A nanobody against a CarD-like/TRCF RNAP-interacting domain protein: how single side chains shape a predicted interface

The target is a CarD-like/TRCF RNAP-interacting domain-containing protein, from a family known for binding bacterial RNA polymerase, and the binder is a nanobody of 116 residues. Structures and outcomes alike are computed, resting on a model's own score of the interface, and nothing here has been measured. Residues are numbered sequentially along each chain as shown, not by an antibody numbering scheme.

Target sequence: MYTVGSKVIHPLHGMGTVEKVEEKTILGQMSKFACISFQNDRLKIMVNLEQRNSMIRPLVEASEIDRVMDHMRNCEGNLPTKSSERYNINLKKIKSCDIYQLAEVVRDLTGLSRQKKLSPKEQQMLKQSRKMLSVEFSYVTNRDEEEMEALVDATCRNEETEVLIATA

Starting binder sequence: QVQLQESGGGLVQPGGSLRLSCAASGDISSIDMMGWYRQSPGKQRELVATIDSDGDKEHVYSVKGRFTISRENAKNAWYLQMNSLKPEDTGVYYCHAVGIARLGSWGQGTQVTVSS

Modelled complex:
Amino acid sequence: MYTVGSKVIHPLHGMGTVEKVEEKTILGQMSKFACISFQNDRLKIMVNLEQRNSMIRPLVEASEIDRVMDHMRNCEGNLPTKSSERYNINLKKIKSCDIYQLAEVVRDLTGLSRQKKLSPKEQQMLKQSRKMLSVEFSYVTNRDEEEMEALVDATCRNEETEVLIATA
Amino acid sequence: QVQLQESGGGLVQPGGSLRLSCAASGDISSIDMMGWYRQSPGKQRELVATIDSDGDKEHVYSVKGRFTISRENAKNAWYLQMNSLKPEDTGVYYCHAVGIARLGSWGQGTQVTVSS
Repeated sequence: MYTVGSKVIHPLHGMGTVEKVEEKTILGQMSKFACISFQNDRLKIMVNLEQRNSMIRPLVEASEIDRVMDHMRNCEGNLPTKSSERYNINLKKIKSCDIYQLAEVVRDLTGLSRQKKLSPKEQQMLKQSRKMLSVEFSYVTNRDEEEMEALVDATCRNEETEVLIATA
Repeated sequence: QVQLQESGGGLVQPGGSLRLSCAASGDISSIDMMGWYRQSPGKQRELVATIDSDGDKEHVYSVKGRFTISRENAKNAWYLQMNSLKPEDTGVYYCHAVGIARLGSWGQGTQVTVSS
């Protein structure tokens, strides 16, 4: 659900804030639009909330983070040998705006980086994807961003990690 | 480190057409998506259309069927064909290159004025 003040994720612009929600009649059809601001580049975009593939999503619930981490531990990486093919596959995953697919990108590129040198574009993709996960997790759990990045790294190595959300 | 130059704006009557061009130079290979945005006076920039490196296009609902984004790889140029123009399409149009590493570049914009 998108309300004023809500945080959202755009796969390329990062975390943004809903500044306004309004209804507009365009071409005879009424649609809901959100005006979303991103601090980077002082960018504001208007997104049709009723369009499929609107390219934004809400933040994950804190209770789902451990499931995302489990997915990252258990996913299988089948990246092609050619770096350009890997980049395109991973870019499609990032653009899907699905946190589980973003986690796969981080896991697969982290694993590959231990075996060989990533291309410059893949290095940037890994760095940004890790940051996107860490920033979102940090915000949702109210924990330090560096702590969340270390947790993501440890998960990619299949290391034993703490459960982030304790049940009451 | 991408430089963008918009061109092709102007004054047209309602129902008219314009073709905007966006020429890119510098680190072209770092562009994962190109977008056209527009800004009316006193309002914020809003997305109009995007095209990614695979050629997949998206247009906002208000321009669908009237505007078409396209790319010419040989010239490192992107275009916005605008048909059936309306007064509400008036504004400054910008192209904006987006990549994973955040390129952050905007051009100076090109003015489109649709008036009767």

In the starting model, the binder sits over a mixed surface. Part is greasy: the target's Leu12 in a loop, and Leu91, Ile94 and Met125 in helices. Part is polar or charged: the target's Tyr87, Lys95, Lys121, Gln124 and Gln128. The binder's first CDR brings Ser29, whose backbone hydrogen-bonds to the target's Lys121, along with Asp32 and Met33. The second brings Asp52, beside the target's Lys95, and Glu58, against its Met55. The third lays Val98, Ile100 and Ala101 over the target's loop and helices. At the edge, the binder's framework residues Tyr37, Gln44, Tyr61 and Trp106 lean on the target's strands. Each step below changes one or two binder residues and is compared with the running best, which at first is this design.

The first step pairs Asp32Asn in CDR1 with Arg102Gln in CDR3. Asp32 hydrogen-bonds to the target's Tyr87 and rests on that ring and on Leu91; Arg102 only grazes the target's His13, Asn40 and Gln128. The pair is predicted to destabilize the complex, and the running best stays. Neither new side chain is placed reliably, so the contacts cannot divide the blame. Both mutations remove a charge, which may matter on this polar surface.

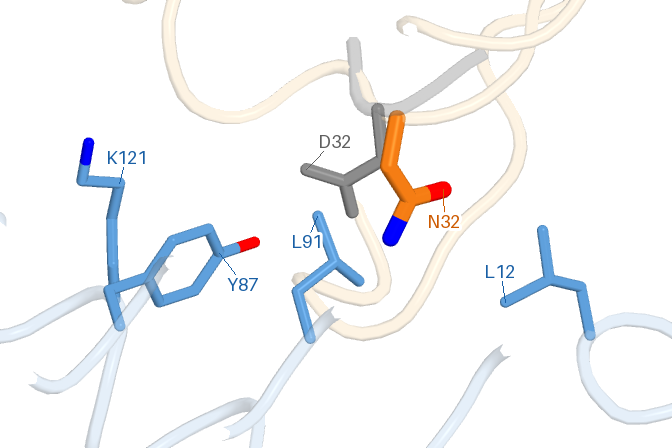
Asp32Asn in the binder, with the old side chain gray, the new one orange, and the target's Leu12, Tyr87, Leu91 and Lys121 blue. The close-ups each come from a single predicted structure, whose polar contacts are dashed; some don't hold up in repeat predictions, and the text doesn't count them.

Next comes Val98Met in CDR3, where valine touches the target's Leu12 and His13. The mutation is predicted to stabilize the complex, and Met98 is carried forward. Met98 lies against the target's His13, while the binder's Met33 gains contact with the target's Met55. A longer, flexible nonpolar side chain probably covers this loop region more fully.

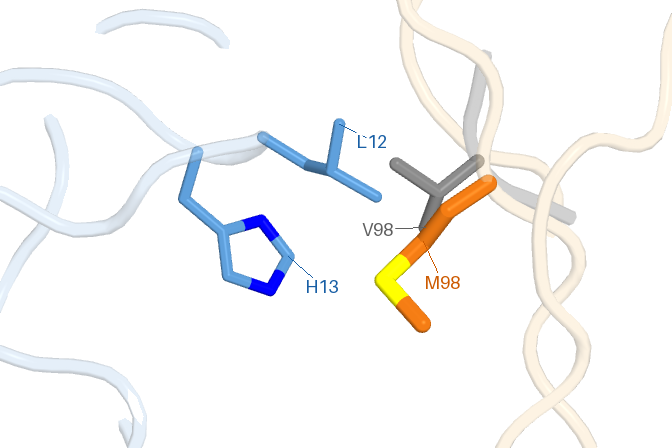
Val98Met in the binder, near the target's Leu12 and His13.

The following step combines Met33Leu in CDR1 with Met98Ala in CDR3. Met33 touches the target's Leu12 and Met55, and Met98 its His13. The pair is predicted to leave the stability of the complex about unchanged, so the running best stays. Leu33 keeps Leu12 but loses Met55, and Ala98 just grazes His13. The thinner contacts do not explain the tie; the two mutations may offset each other.

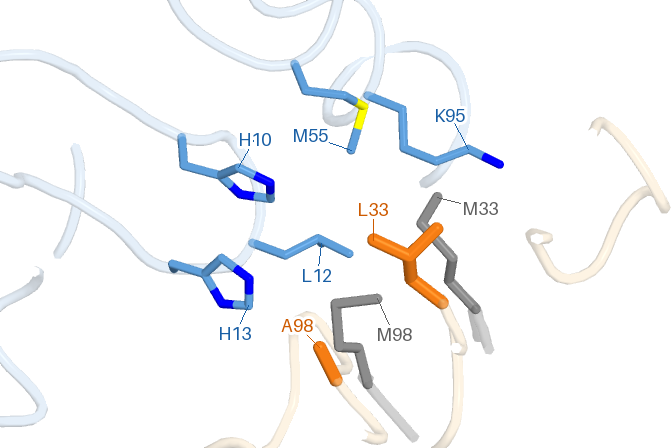
Met33Leu and Met98Ala in the binder, with the target's His10, Leu12, His13, Met55 and Lys95.

Asp32Gln is then joined by Gly104Glu in CDR3. Asp32 still holds the target's Tyr87 and Leu91, while Gly104 has no lasting contact. Together they are predicted to destabilize the complex strongly, and neither is kept. The model places neither new side chain with confidence. Gln32 is longer and uncharged, and Glu104 adds bulk and charge where there was none; either could be at fault.

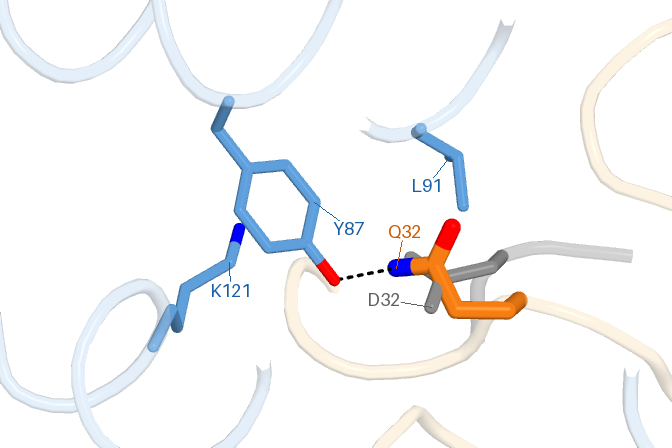
Asp32Gln in the binder, with the target's Tyr87, Leu91 and Lys121.

Ile100Met is made alone. Ile100, in CDR3, sits among the target's Leu12, Tyr87, Ile94, Met125 and Gln128. The mutation is predicted neither to stabilize nor to destabilize the complex appreciably, and Ile100 remains. Met100 keeps all these neighbors except Tyr87. Both side chains are nonpolar and similar in size, which fits the near tie.

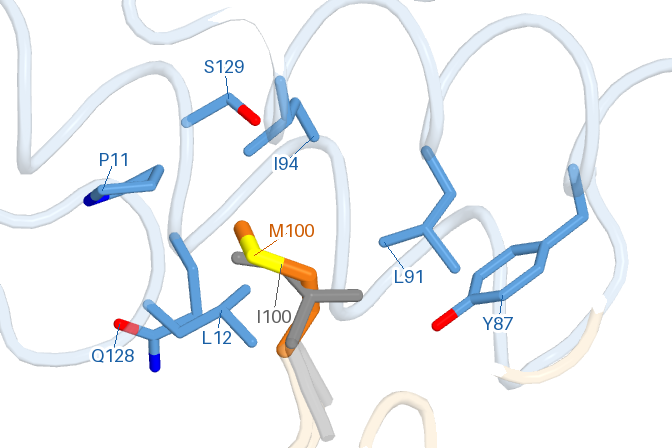
Ile100Met in the binder, among the target's Pro11, Leu12, Tyr87, Leu91, Ile94, Gln128 and Ser129.

Asp52Asn in CDR2 is the next mutation. Asp52 lies against the target's Lys95 and forms a salt bridge with it. The change is predicted to destabilize the complex by a large margin, and Asp52 stays. Asn52 has no dependable placement. Asparagine is close to aspartate in size but neutral, so the lost charge pairing is the likely reason.

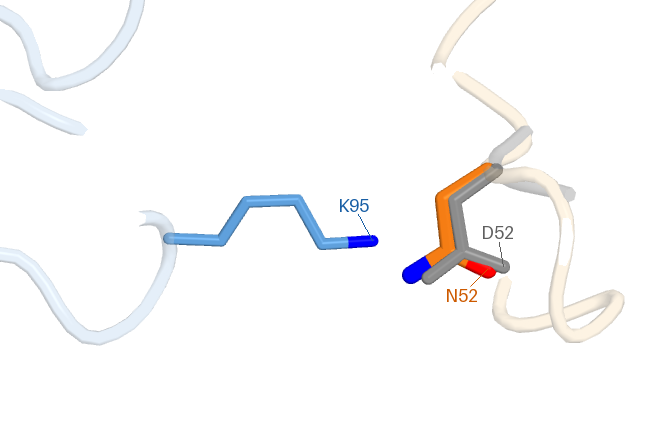
Asp52Asn in the binder, laid onto the earlier design's pose, with the target's Lys95.

Two mutations follow together: Glu58Asp in CDR2 and Met98Asn in CDR3. In the running best, Glu58 hydrogen-bonds to the target's Asn53 and Met98 covers its His13. The complex is predicted to be destabilized, and both are dropped. Asp58 makes no lasting contact, Asn98 skims the target's Leu12 and His13, and the binder's Met33 loses Met55. Arg102 gains a hydrogen bond to the backbone of the target's Leu12 and contact with Gln128, evidently without making up the difference. The shorter acid and the polar Asn98 may each contribute.

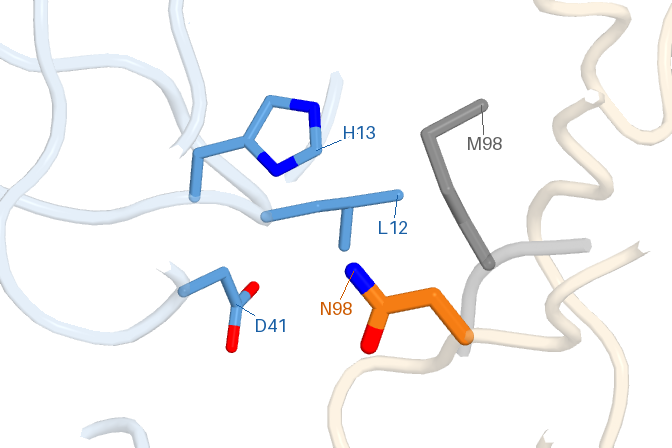
Met98Asn in the binder, with the target's Leu12, His13 and Asp41.

Asp32Asn returns, this time with Ala101Val in CDR3. Asp32 has its usual contacts with the target's Tyr87 and Leu91, and Ala101 rests on the target's Gln124. The pair is predicted to destabilize the complex severely, and the running best is unchanged. Neither replacement settles into a trustworthy position, so the contacts offer no explanation. Lost charge at 32 and added bulk at 101 are both candidates.

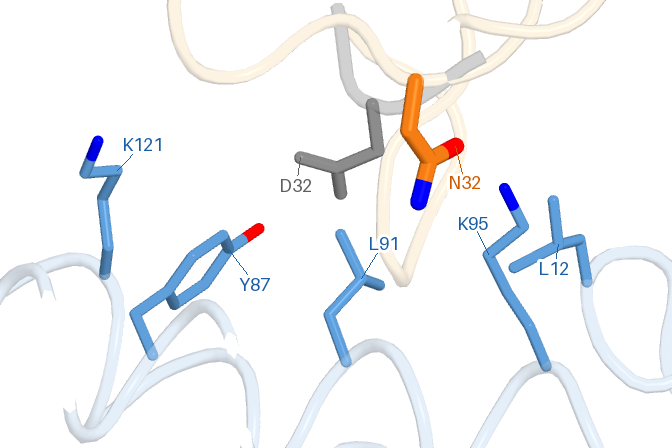
Asp32Asn in the binder, with the target's Leu12, Tyr87, Leu91, Lys95 and Lys121.

Asp54Glu, in CDR2, is tested by itself. Asp54 forms a salt bridge with the target's Lys92. The stability of the complex is predicted to stay about level, and Asp54 is retained. Glu54 makes no lasting contact, although its charge is the same. The old salt bridge therefore seems to contribute little here.

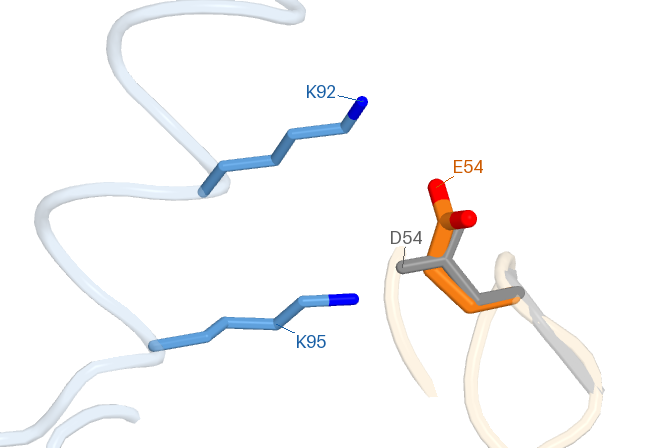
Asp54Glu, with the old binder laid onto the new pose and the target's Lys92 and Lys95 drawn.

The next step joins Asp32Gly to Ala101Pro. The old residues touch the target's Tyr87 and Leu91 from position 32 and its Gln124 from position 101. The pair is predicted to destabilize the complex, and neither mutation is kept. Gly32 only brushes the target's Leu91 and Lys95, while Pro101 still meets Gln124. Elsewhere the binder gains a Ser29 hydrogen bond to Lys121, an Ile100 backbone hydrogen bond to Tyr87, and an Arg102 salt bridge with Asp41. These do not rescue it; glycine, having no side chain, cannot replace what Asp32 supplies.

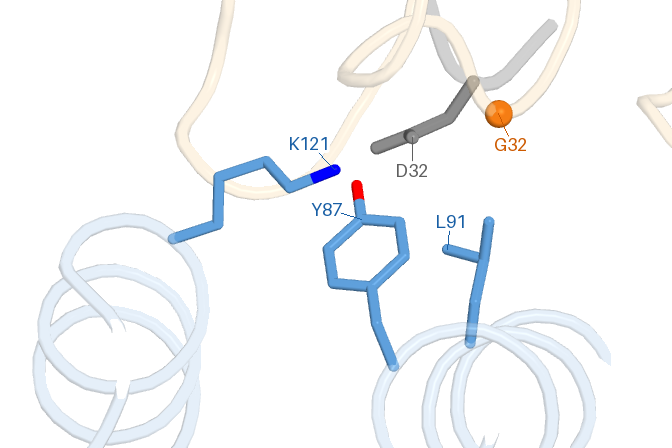
Asp32Gly in the binder, with the target's Tyr87, Leu91 and Lys121.

Ala101Leu is a single mutation at the residue resting on the target's Gln124. It is predicted to destabilize the complex, so alanine stays. Leu101 has no reliable placement. The likely problem is size: leucine is much bulkier than alanine.

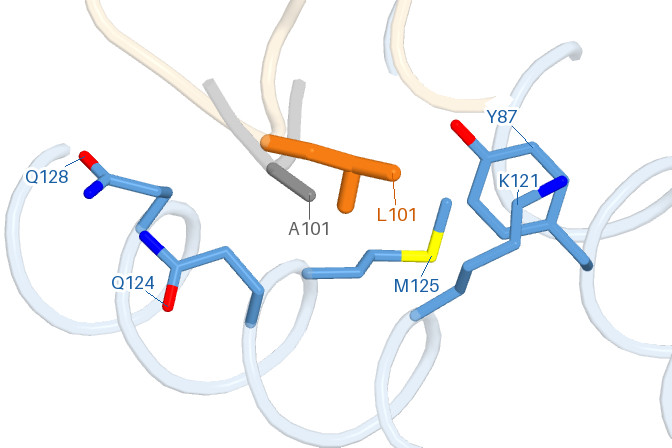
Ala101Leu in the binder, with the target's Tyr87, Lys121, Gln124, Met125 and Gln128.

Asp32Met, also alone, replaces the acid beside the target's Tyr87 and Leu91 with a nonpolar side chain. It is predicted to destabilize the complex greatly, and Asp32 stays. Met32 is not confidently placed. Methionine can neither carry the charge nor replace the hydrogen bond to Tyr87, which probably outweighs its greasy surface.

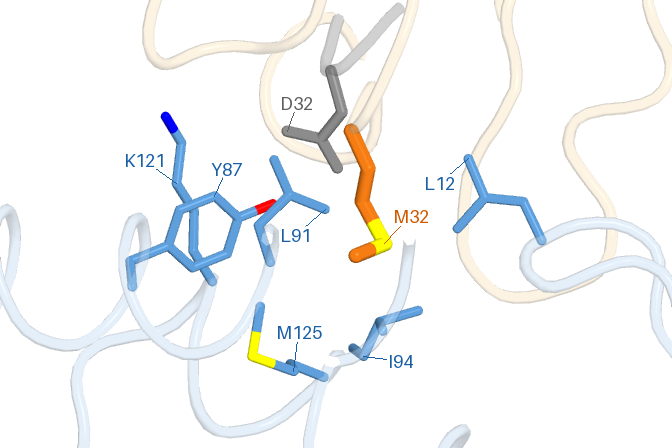
Asp32Met in the binder, with the target's Leu12, Tyr87, Leu91, Ile94, Lys121 and Met125.

Asp52Trp in CDR2 is made with Leu103Tyr in CDR3. Asp52 has its salt bridge with the target's Lys95, and Leu103 touches the target's Asn40. The pair is predicted to stabilize the complex, and both mutations are carried forward. Trp52 spreads over the target's Pro11, Leu12, Leu91 and Lys95, while Tyr103 merely skims Asn40 and Asp41. The binder's Asp56 now forms a salt bridge with Lys95. Broad aromatic contact, with the charge pairing supplied by a neighbor, plausibly explains the gain, though the two mutations are not separated.

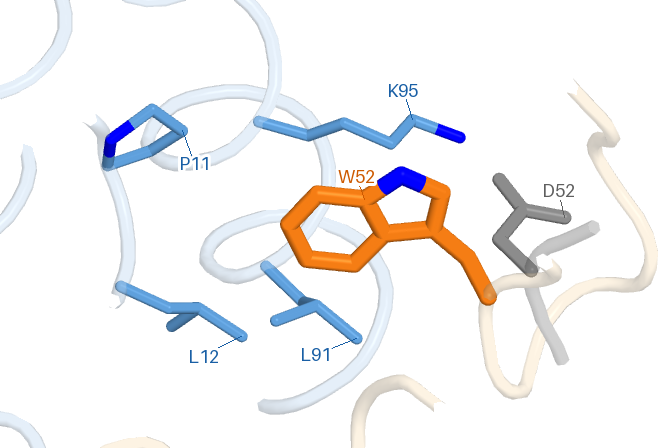
Asp52Trp in the binder, with the target's Pro11, Leu12, Leu91 and Lys95.

On this new background come Asp56Gln and Ile100Trp. Asp56 is salt-bridged to the target's Lys95; Ile100 is surrounded by Leu12, Leu91, Ile94, Met125 and Gln128. The pair is predicted to destabilize the complex strongly, and the running best holds. Gln56 keeps a hydrogen bond to Lys95, and Trp100 even adds Tyr87 and Gln124. But Asp32 leaves Tyr87 and Leu91 for a salt bridge with Lys121, and Ser29 loses its backbone hydrogen bond there. Tryptophan's bulk may disturb these neighbors, although the lost charge at 56 could also count.

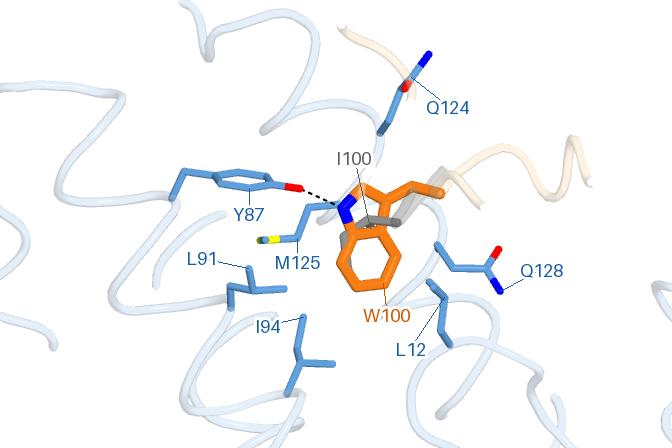
Ile100Trp in the binder, among the target's Leu12, Tyr87, Leu91, Ile94, Gln124, Met125 and Gln128.

Asp32Phe is tried alone, again replacing the residue that hydrogen-bonds to the target's Tyr87 and rests on Leu91. The mutation is predicted to destabilize the complex by a wide margin, and it is not kept. Phe32 does pack against Leu12 and Leu91, but the binder shifts on the target, and framework contacts change with it. A large, uncharged ring seems a poor substitute for a compact acid here.

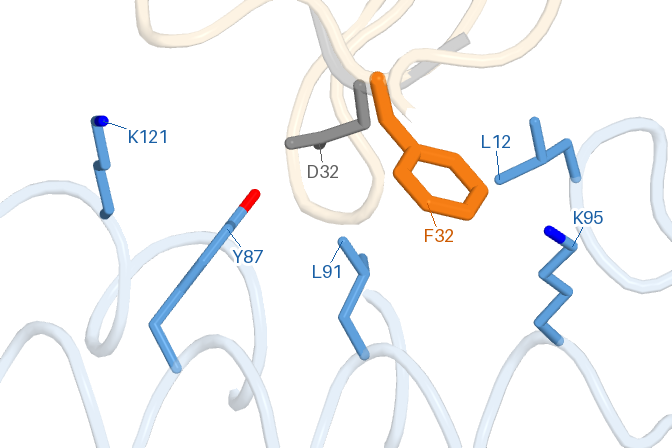
Asp32Phe in the binder, with the target's Leu12, Tyr87, Leu91, Lys95 and Lys121.

Ile100Met appears again, now paired with Arg102Ile. Ile100 has the same greasy surroundings as in the previous background, and Arg102 has no lasting contact. Together they are predicted to stabilize the complex, and both are carried forward. Met100 keeps Leu12, Ile94, Met125 and Gln128 but loses Leu91; Ile102 touches nothing steadily, while the binder's Ala101 gains Lys121. The contacts do not clearly explain the gain. Ile100Met alone was neutral on an earlier background, so Arg102Ile, the pairing or the background may matter.

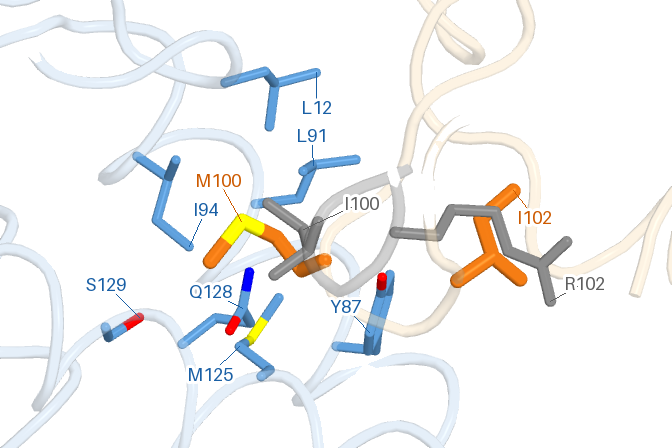
Ile100Met and Arg102Ile in the binder, with the target's Leu12, Tyr87, Leu91, Ile94, Met125, Gln128 and Ser129.

The last step combines Asp32Leu with Asp54Glu. Asp32 keeps its contacts with the target's Tyr87 and Leu91, and Asp54 now forms a salt bridge with Lys95. The pair is predicted to destabilize the complex heavily, and neither is adopted. Glu54 preserves the salt bridge, and Leu32 packs on Leu12, Tyr87 and Leu91, yet the hydrogen bond to Tyr87 is gone, as is Ser29's to Lys121. Greasy contact at 32 again appears unable to replace the acid's polar role.

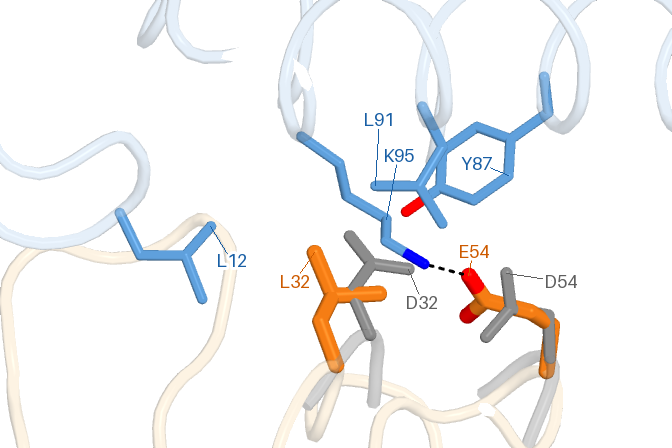
Asp32Leu and Asp54Glu in the binder, with the target's Leu12, Tyr87, Leu91 and Lys95.

The overall best is therefore the design carrying Val98Met, Asp52Trp, Leu103Tyr, Ile100Met and Arg102Ile, predicted to form a far more stable complex than the starting one.

Final binder sequence: QVQLQESGGGLVQPGGSLRLSCAASGDISSIDMMGWYRQSPGKQRELVATIWSDGDKEHVYSVKGRFTISRENAKNAWYLQMNSLKPEDTGVYYCHAMGMAIYGSWGQGTQVTVSS

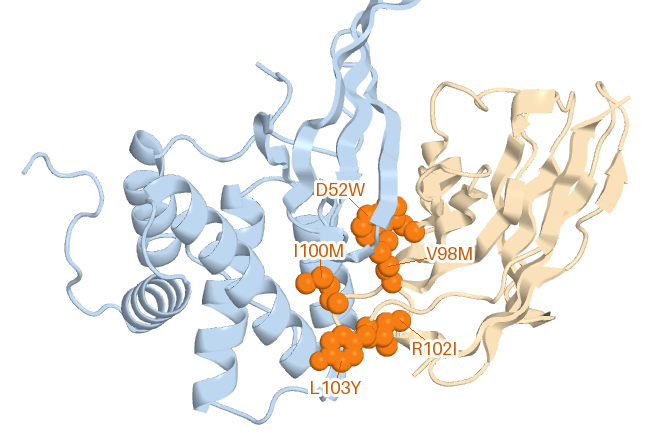
The whole final complex, with the target pale blue, the binder pale orange, and the side chains that differ from the start shown as orange spheres.

What the predictions favor is a binder that matches this target's mix of greasy and charged surface. Position 32 calls for aspartate, facing the target's Tyr87 and Leu91: every replacement tried is predicted to be worse, and methionine and phenylalanine fail on their own. Position 52 favors either an acid paired with the target's Lys95 or, with Tyr103 alongside, a tryptophan covering Pro11, Leu12 and Lys95 while Asp54 and Asp56 supply the negative charge. A neutral asparagine there does neither.

In CDR3, position 98 favors methionine over valine near the target's Leu12 and His13; alanine and asparagine were tried only in pairs, and neither pair improved the design. Position 100 suits a medium-sized nonpolar side chain among Leu12, Ile94 and Met125, while tryptophan, tested only with Asp56Gln, looks risky. Position 101 is best left as alanine beside Lys121 and Gln124, since leucine alone is predicted to be harmful and the valine and proline pairs also lose. The benefit of Ile102 and Tyr103 remains unproven, because neither was tested alone. Above all, the predictions warn against trading Asp32 for greasy surface, and against reading added contacts as added stability.